The starting design is a 71-residue minibinder that lies along an exposed strand of its target, a HicB family protein from Clostridia. All structures and binding changes described here are predictions of a computational model, not experimental observations.

Target sequence: MRNVYPVYFTKTEKNILVEVPDFDILTEGRDMNEAIDMARDAIELKCISMEDDKEDIPDPSRITELDISSGTFAEEGETIVSFVDVDSAEYRRKIDTRTVRRNVALPSWLNYEAGYFAHCI

Starting design: PPDYRLRARKYKDPNDGKDKFIISVIDENGHEVAAWDQADMTINEMLDHAEADYPSPYVRLLAEVFRRKRN

A model of the two together, with the target as the first chain:
């Protein structure tokens, strides 16, 4: 699956806070490059999990449908909306060679497919 | 410097159908080095683990904001 999702980026003095409203993802990056990468990884991981569970992946919200003033980080700094491209097929190929379980007590059901490593990176 | 980052994502737990969070710690190279699941503990317990085991100004900043917004 390929798509483009709107993402909130909130600049603070020290970092960039990230929210992906279509997936309820929250993260952060040191700078804009890292913030974009963090957003892409999180969306792509969620997408492969939903594909494996045969769930419908949310359509991207239109910018006119978003209320950025109601975002989780709206009061923490200046927020912009920018678009992040995702490619779940490319991401799936990437994780087949790299995924390693860390410090997590997960059911084996969550280990790769619908589980923590396939969902949560 | 290898400063850690937090990531939180909501999922629907297939066992009970409720929305829950997974909180992860990501290293400077983009690799996940730790994660905690709300199915096993509270959000505050997850944030406490992340801050204690992965001390970073970024982890602390996001954890503080997340606590304010989530109760």
């Amino acid at each position: 699956m390929r798509n483009v999702y709107p993402v909130y980026f909130t600049k603070t003095e020290k970092n960039i806070l990230v929210e992906v409203p279509d997936f309820d993802i929250l993260t952060e990056g040191r700078d804009m490059n890292e913030a974009i990468d963090m957003a892409r990884d999180a969306i792509e991981l969620k997408c492969i999990s939903m594909e494996d569970d045969k769930e419908d992946i949310p359509d991207p919200s239109r910018i006119t449908e978003l209320d950025i003033s109601s975002g989780t980080f709206a009061e923490e700094g200046e927020t912009i909306v920018s678009f992040v491209d995702v490619d779940s097929a490319e991401y799936r190929r990437k994780i087949d060679t790299r995924t390693v379980r860390r410090n997590v007590a997960l059911p084996s059901w969550l280990n790769y497919e619908a589980g923590y490593f396939a969902h949560c990176i | 410097p290898p400063d850690y980052r937090l990531r939180a994502r909501k999922y629907k737990d297939p066992n009970d159908g409720k929305d829950k969070f997974i909180i992860s710690v990501i290293d400077e190279n983009g690799h996940e080095v730790a994660a905690w699941d709300q199915a096993d503990m509270t959000i505050n317990e997850m944030l406490d683990h992340a801050e204690a085991d992965y001390p970073s100004p970024y982890v602390r900043l996001l954890a503080e904001v997340f606590r304010r917004k989530r109760n």

The binder's first strand pairs with the target through backbone hydrogen bonds, running from L6, A8 and K10 to the target's stretch from D24 to E28. Alongside it, the binder's second helix lays Y58, L62, V65 and F66 on a surface that includes the target's N15, L26, T27, E28 and F73. Near the end of that helix, R68 and K69 form salt bridges with the target's E76 and E75. Each replacement below is made in the working design, meaning the best design so far, and is compared with it.

The first design carries I22L in the binder's second strand, where the isoleucine has no lasting contact with the target. The predicted effect is inconsequential, and the working design is unchanged. The binder shifts and the leucine grazes the target's L106, but exchanging two similar hydrophobic side chains probably adds too little to matter.

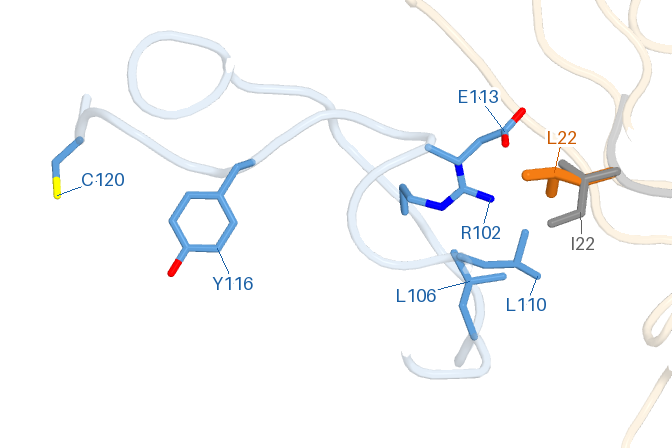
The I22L site, with the old side chain in gray, the new one in orange and target residues, including L106, L110 and E113, in blue. The close-ups each come from a single predicted structure, whose polar contacts are dashed; the discussion ignores those that don't recur across predictions.

R9I alters the first strand, where the arginine lies near the target's K46, another positive charge. With this replacement, the binder is predicted to bind far better, and the variant becomes the working design. In a shifted pose, I9 rests against the target's I25 and K46, and the binder's K10 gains a backbone hydrogen bond to K46, although its L61 leaves the target's K14. The likely benefit is twofold: a repulsion disappears, and a branched hydrophobic residue well suited to strands meets the nonpolar parts of two target side chains.

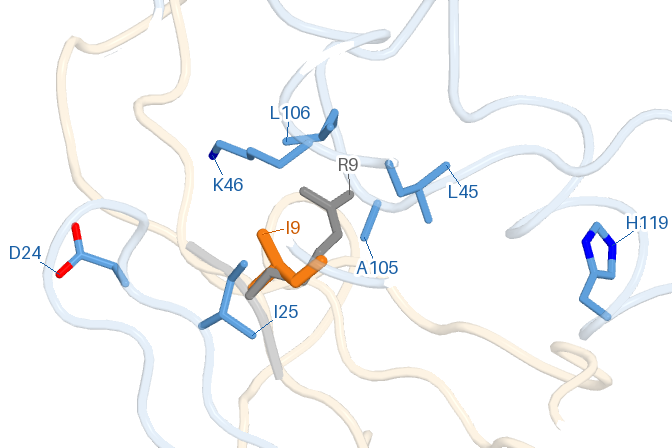
R9I beside the target's D24, I25, L45 and K46.

In the same strand, R7P replaces an arginine that lies against the target's T27. The variant's modelled binding falls far short of the working design's, so R7 stays. Proline still touches T27, and the binder's A8 and K10 find new contacts as the pose moves, but its L6 loses the backbone hydrogen bonds to the target's T27 and E28. Proline lacks an amide hydrogen and restricts the backbone, which probably distorts the strand pairing.

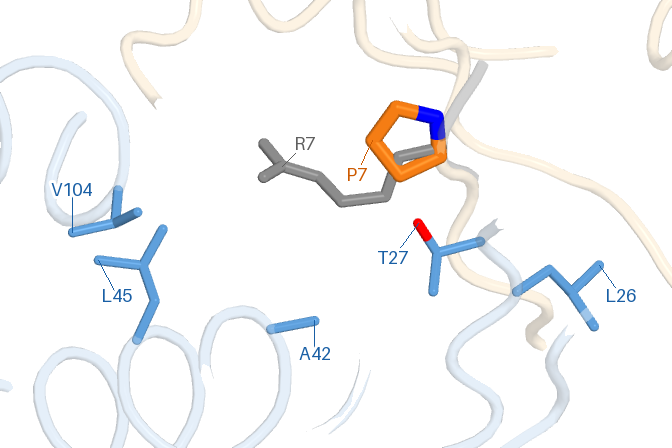
R7P with the target's L26, T27, A42 and L45.

L62G removes a side chain of the second helix that nestles among the target's T27, E28 and F73. The replacement strongly disfavors predicted binding and is set aside. Glycine retains only a glancing contact with E28. It presumably leaves a hollow in the interface, and its flexibility may also weaken the helix.

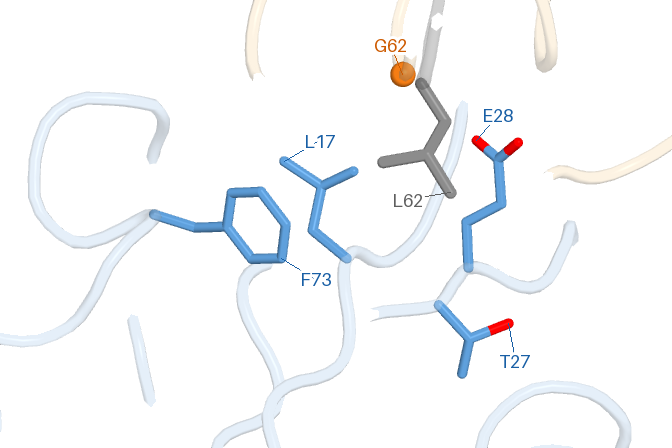
L62G facing the target's L17, T27, E28 and F73.

One helical turn earlier, Y58H changes a tyrosine that leans on the target's N15 and R30. After this replacement, the computed affinity is lower, and the tyrosine is retained. The histidine keeps the contact with N15 but loses R30, while the shifted binder gains a hydrogen bond from K69 to the backbone of the target's T72. The smaller ring seems unable to cover as much of the target's loops.

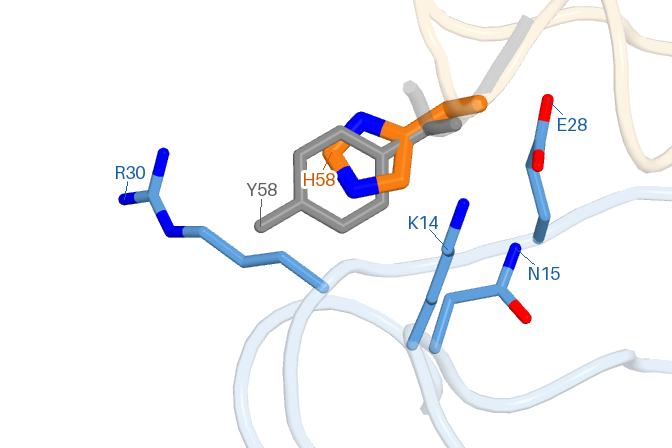
Y58H near the target's K14, N15, E28 and R30.

I9E puts an acid in place of the isoleucine that contacts the target's I25 and K46. The prediction for this design is strongly detrimental, and I9 remains. Glutamate forms a salt bridge with K46 but no longer touches I25. The pose changes too, costing the binder's K10 its backbone hydrogen bond to K46, though R7 and L61 of the binder gain contacts. Since isoleucine outranks both arginine and glutamate, nonpolar packing appears to matter more here than a complementary charge.

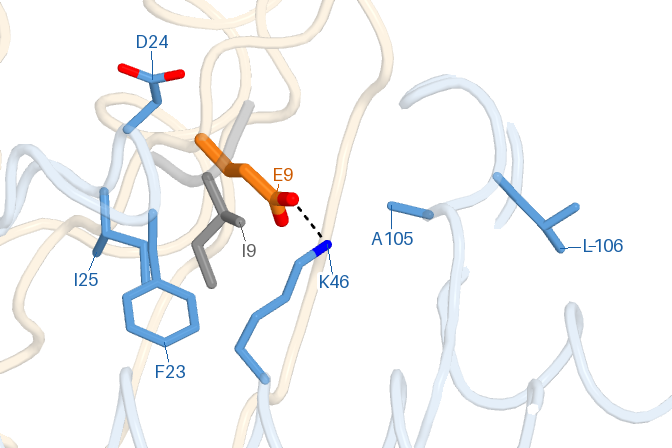
I9E with the target's F23, D24, I25 and K46.

H31E falls in a binder loop, at a histidine with no persistent target contact in the working design. The binder is expected to end up binding about as well as before, and the replacement is not kept. Although the pose shifts, glutamate finds no stable partner either, which probably explains why the added charge matters so little.

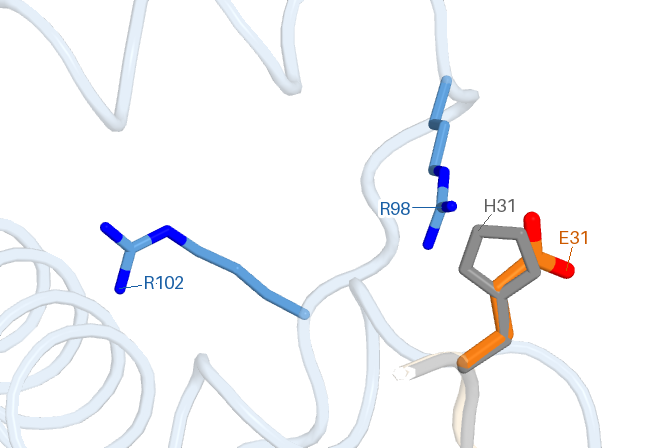
H31E and the target's R98 and R102.

P57E lies near the start of the second helix, where the proline does not engage the target. In predicted binding this variant outperforms the working design, and it takes over that role. E57 forms a salt bridge with the target's K14, and the binder's L61 settles back against the same lysine. With the shift, the binder's K69 bonds to the backbone of the target's T72, while its K10 loses the backbone bond to the target's K46. The new charge pair is the most plausible source of the gain.

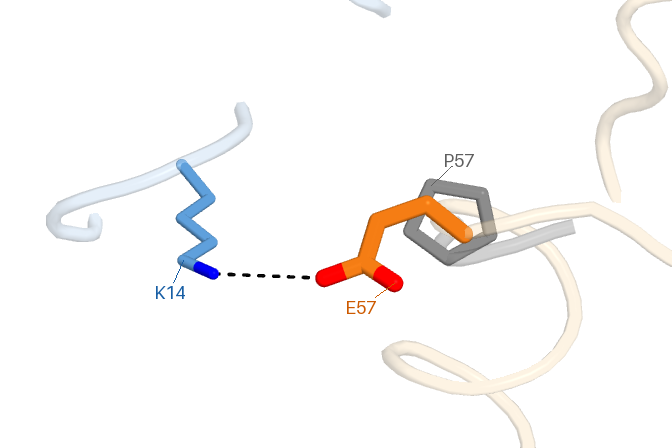
P57E next to the target's K14.

I22F enlarges an isoleucine that, in the current pose, sits against the target's W109 and L110. The replacement disfavors binding in the model and is dropped. Phenylalanine holds no consistent contact with the target, and the binder's I9 comes away from the target's I25. Leucine was tolerated here in an earlier pose, so the difficulty may be the bulk and rigidity of the ring, which could push the binder out of position.

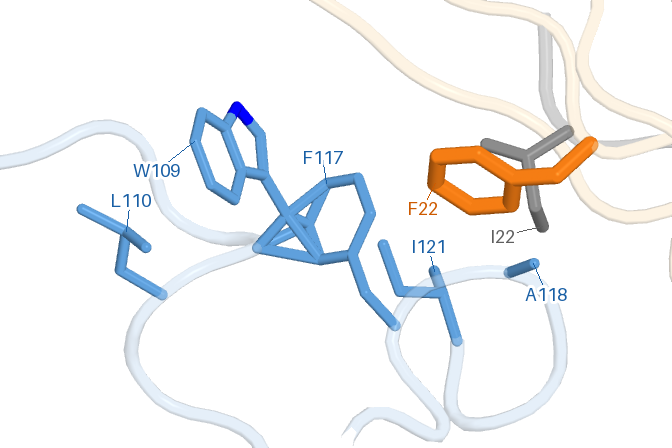
I22F with the target's W109, L110 and F117.

L62R brings a long, charged side chain to the site where leucine meets the target's T27, E28 and F73. Afterwards the predicted affinity is much lower, so the leucine stays. Arginine reaches the target's N15 and forms a salt bridge with E28, but gives up T27 and F73. The binder also moves, separating its Y58 from the target's R30 and its F66 from the target's L26. New polar contacts, including those of the binder's K10, apparently cannot repay the disturbed packing along the helix.

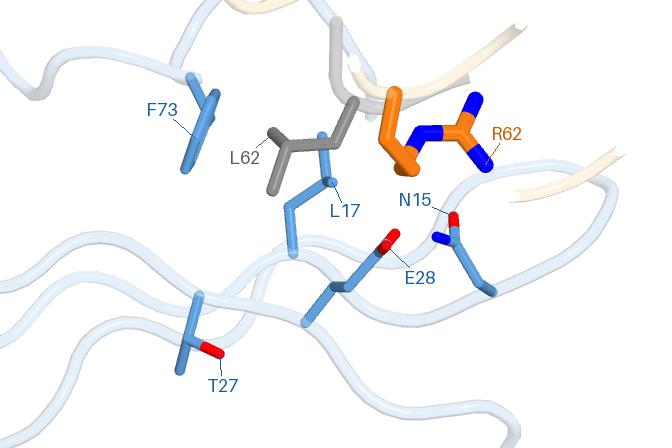
L62R among the target's N15, L17, T27, E28 and F73.

E57K reverses the charge of the glutamate paired with the target's K14. The computed verdict is detrimental, and E57 is retained. The pose shifts, and the new lysine has no regular partner on the target. Loss of the salt bridge, perhaps with repulsion between the two lysines, is the likely cause. This also suggests that the earlier gain from P57E owes something to the negative charge, beyond the removal of proline.

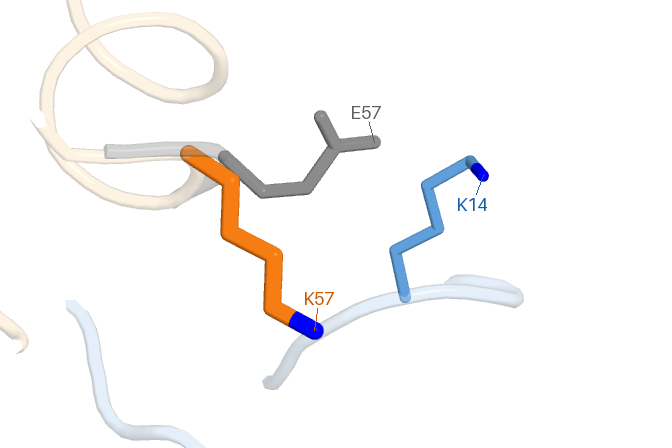
E57K shown with the target's K14.

In the second strand, I26T replaces an isoleucine that presses on M38 in a target helix. The binder is predicted to end up binding far worse, and I26 stays. Threonine only brushes the methionine. In the altered pose, the binder's R7 gains a salt bridge with the target's D41 and a contact with A42, but its E57 parts from the target's K14. A smaller, more polar side chain probably weakens a hydrophobic anchor that helps to orient the whole binder.

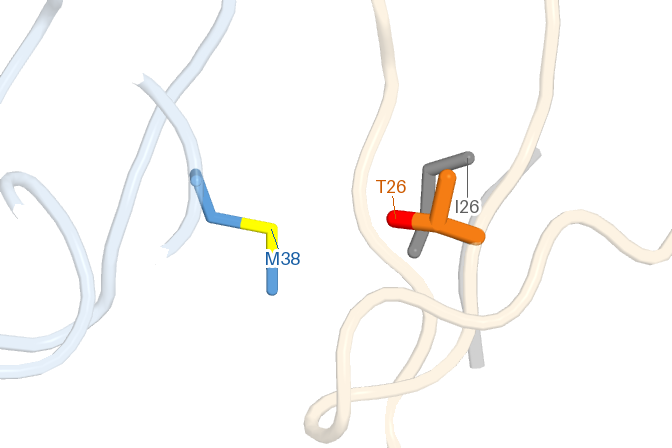
I26T opposite the target's M38.

L62H places an aromatic, polar ring where leucine contacts the target's T27, E28 and F73. The variant underperforms the working design by a wide margin in predicted binding and is not carried forward. Histidine touches all of those residues, adds the target's L26 and forms a hydrogen bond with E28, while the shifted binder loses the bond from K69 to the target's T72. These contacts do not explain so large a loss. A poorly fitting flat ring, or the cost of burying it, may contribute.

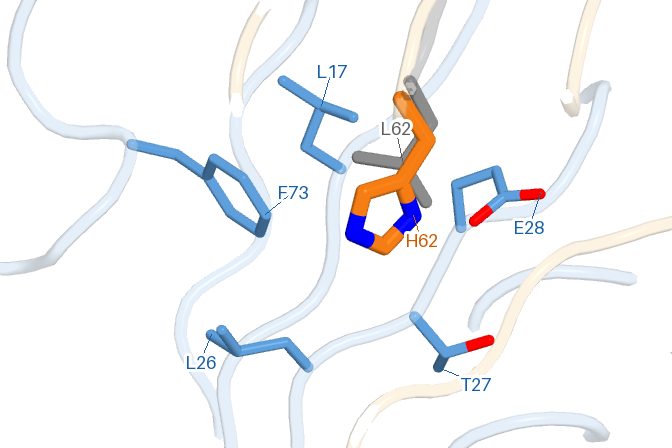
L62H with the target's L17, L26, T27, E28 and F73.

F21W enlarges a second-strand phenylalanine that makes no sustained contact with the target. The replacement favors predicted binding and joins the working design. Tryptophan lies against the target's L26. As the pose adjusts, the binder's K10 regains its backbone bond to the target's K46, and its K69 loses the bond to the target's T72. The larger ring probably spans a gap that phenylalanine cannot, adding hydrophobic cover over the paired target strand.

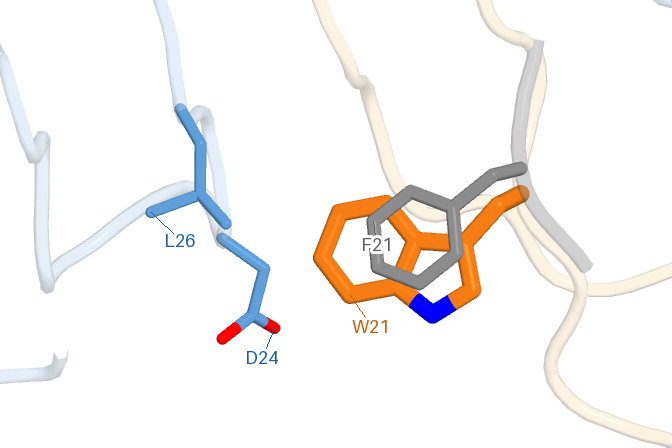
F21W beside the target's D24 and L26.

At the end of the second helix, R70L replaces an arginine that has no settled partner on the target. After the change, the modelled affinity is higher, and this variant becomes the working design. The leucine only skims the target's L26, but the binder's F66 now reaches the target's F73, while the backbone bond from its K10 to the target's K46 is lost again. So light a direct contact suggests a partly indirect benefit, perhaps a better seating of the helix.

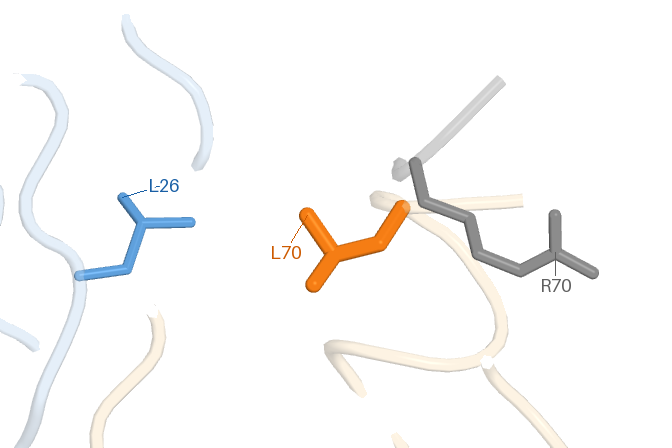
R70L and the target's L26.

F66L shortens the phenylalanine that now spans the target's L26 and F73. The replacement is computed to be inconsequential, and F66 is kept. Leucine holds on to F73 but not L26, and the binder's K69 gains contact with the target's E76. A smaller hydrophobic residue seems sufficient, possibly because the binder's W21 also covers the target's L26.

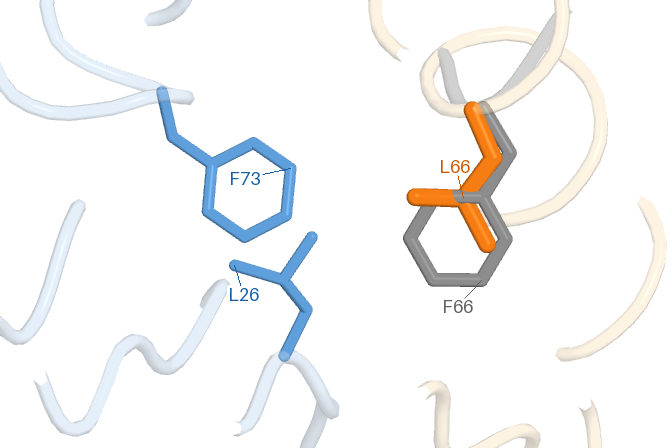
F66L with the target's L26 and F73.

L62N substitutes an amide for the leucine resting on the target's T27, E28 and F73. The binder is predicted to bind about as well as before, and the working design keeps its leucine. Asparagine lies against E28 and forms hydrogen bonds with both it and the target's N15, as the binder's Y58 now does too. A salt bridge appears between the binder's D3 and the target's R30, while that between its E57 and the target's K14 is lost. Asparagine is close to leucine in size and shape, so it plausibly fits without moving the binder and offsets lost packing with hydrogen bonds.

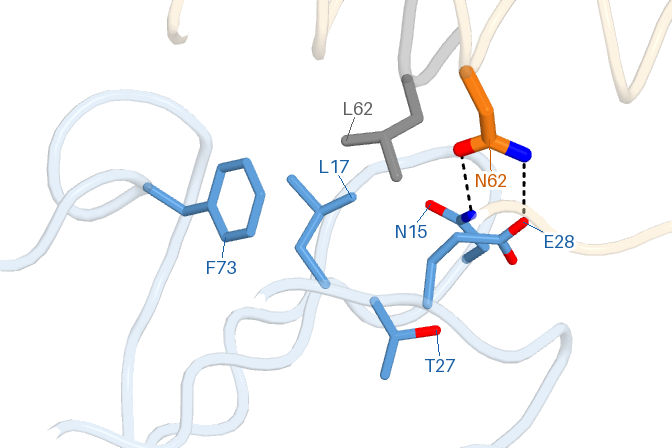
L62N facing the target's N15, L17, T27, E28 and F73.

R7L changes the first-strand arginine that touches the target's T27. The variant's expected binding parallels that of the working design, and R7 is retained. In a shifted pose, leucine preserves the T27 contact and adds one with the target's F117. Set beside the proline result, this suggests that the position needs a regular strand backbone more than any particular side chain.

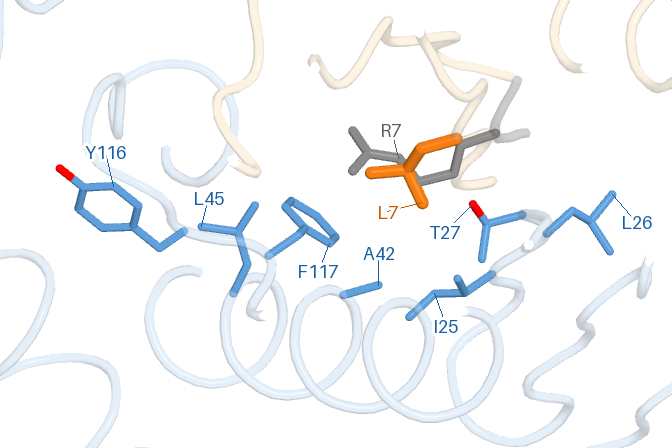
R7L near the target's I25, T27, A42 and F117.

The best design overall combines R9I, F21W, P57E and R70L. It is predicted to bind far better than the starting design, and its interface is modelled with confidence.

Final design: PPDYRLRAIKYKDPNDGKDKWIISVIDENGHEVAAWDQADMTINEMLDHAEADYPSEYVRLLAEVFRRKLN

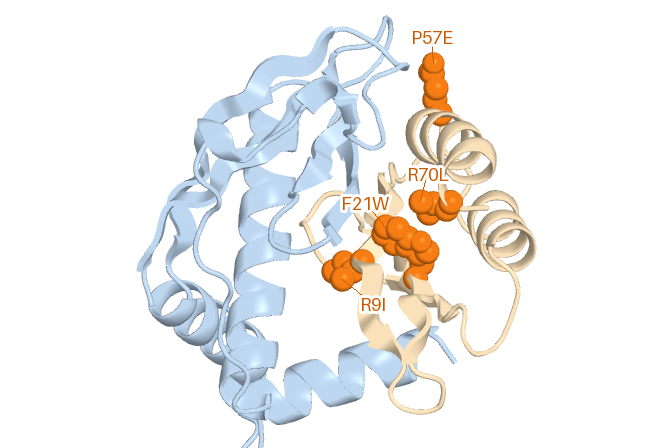
The final complex, with the target in pale blue, the binder in pale orange and the side chains that differ from the start as orange spheres.

The predictions favor a binder that pairs an undistorted strand, positions 6 to 10, with the target's D24 to E28 and surrounds that pairing with hydrophobic contacts. On the binder, this means isoleucine at 9 against the target's I25 and K46, tryptophan at 21 over the target's L26, and isoleucine at 26 against the target's M38. Along the second helix, they favor an acid at 57 for the target's K14, tyrosine over histidine at 58, a side chain of leucine's size and shape at 62, where asparagine also serves, and leucine over arginine at 70. Leucine is tolerated at binder positions 7, 22 and 66, as is glutamate at 31.

The same predictions argue against proline at binder position 7, either charge at 9, phenylalanine at 22, threonine at 26, lysine at 57, and glycine, arginine or histidine at 62. A salt bridge is expected to help where it adds to the existing packing, as at 57, but to be a poor trade where it displaces that packing, as at 9 and 62.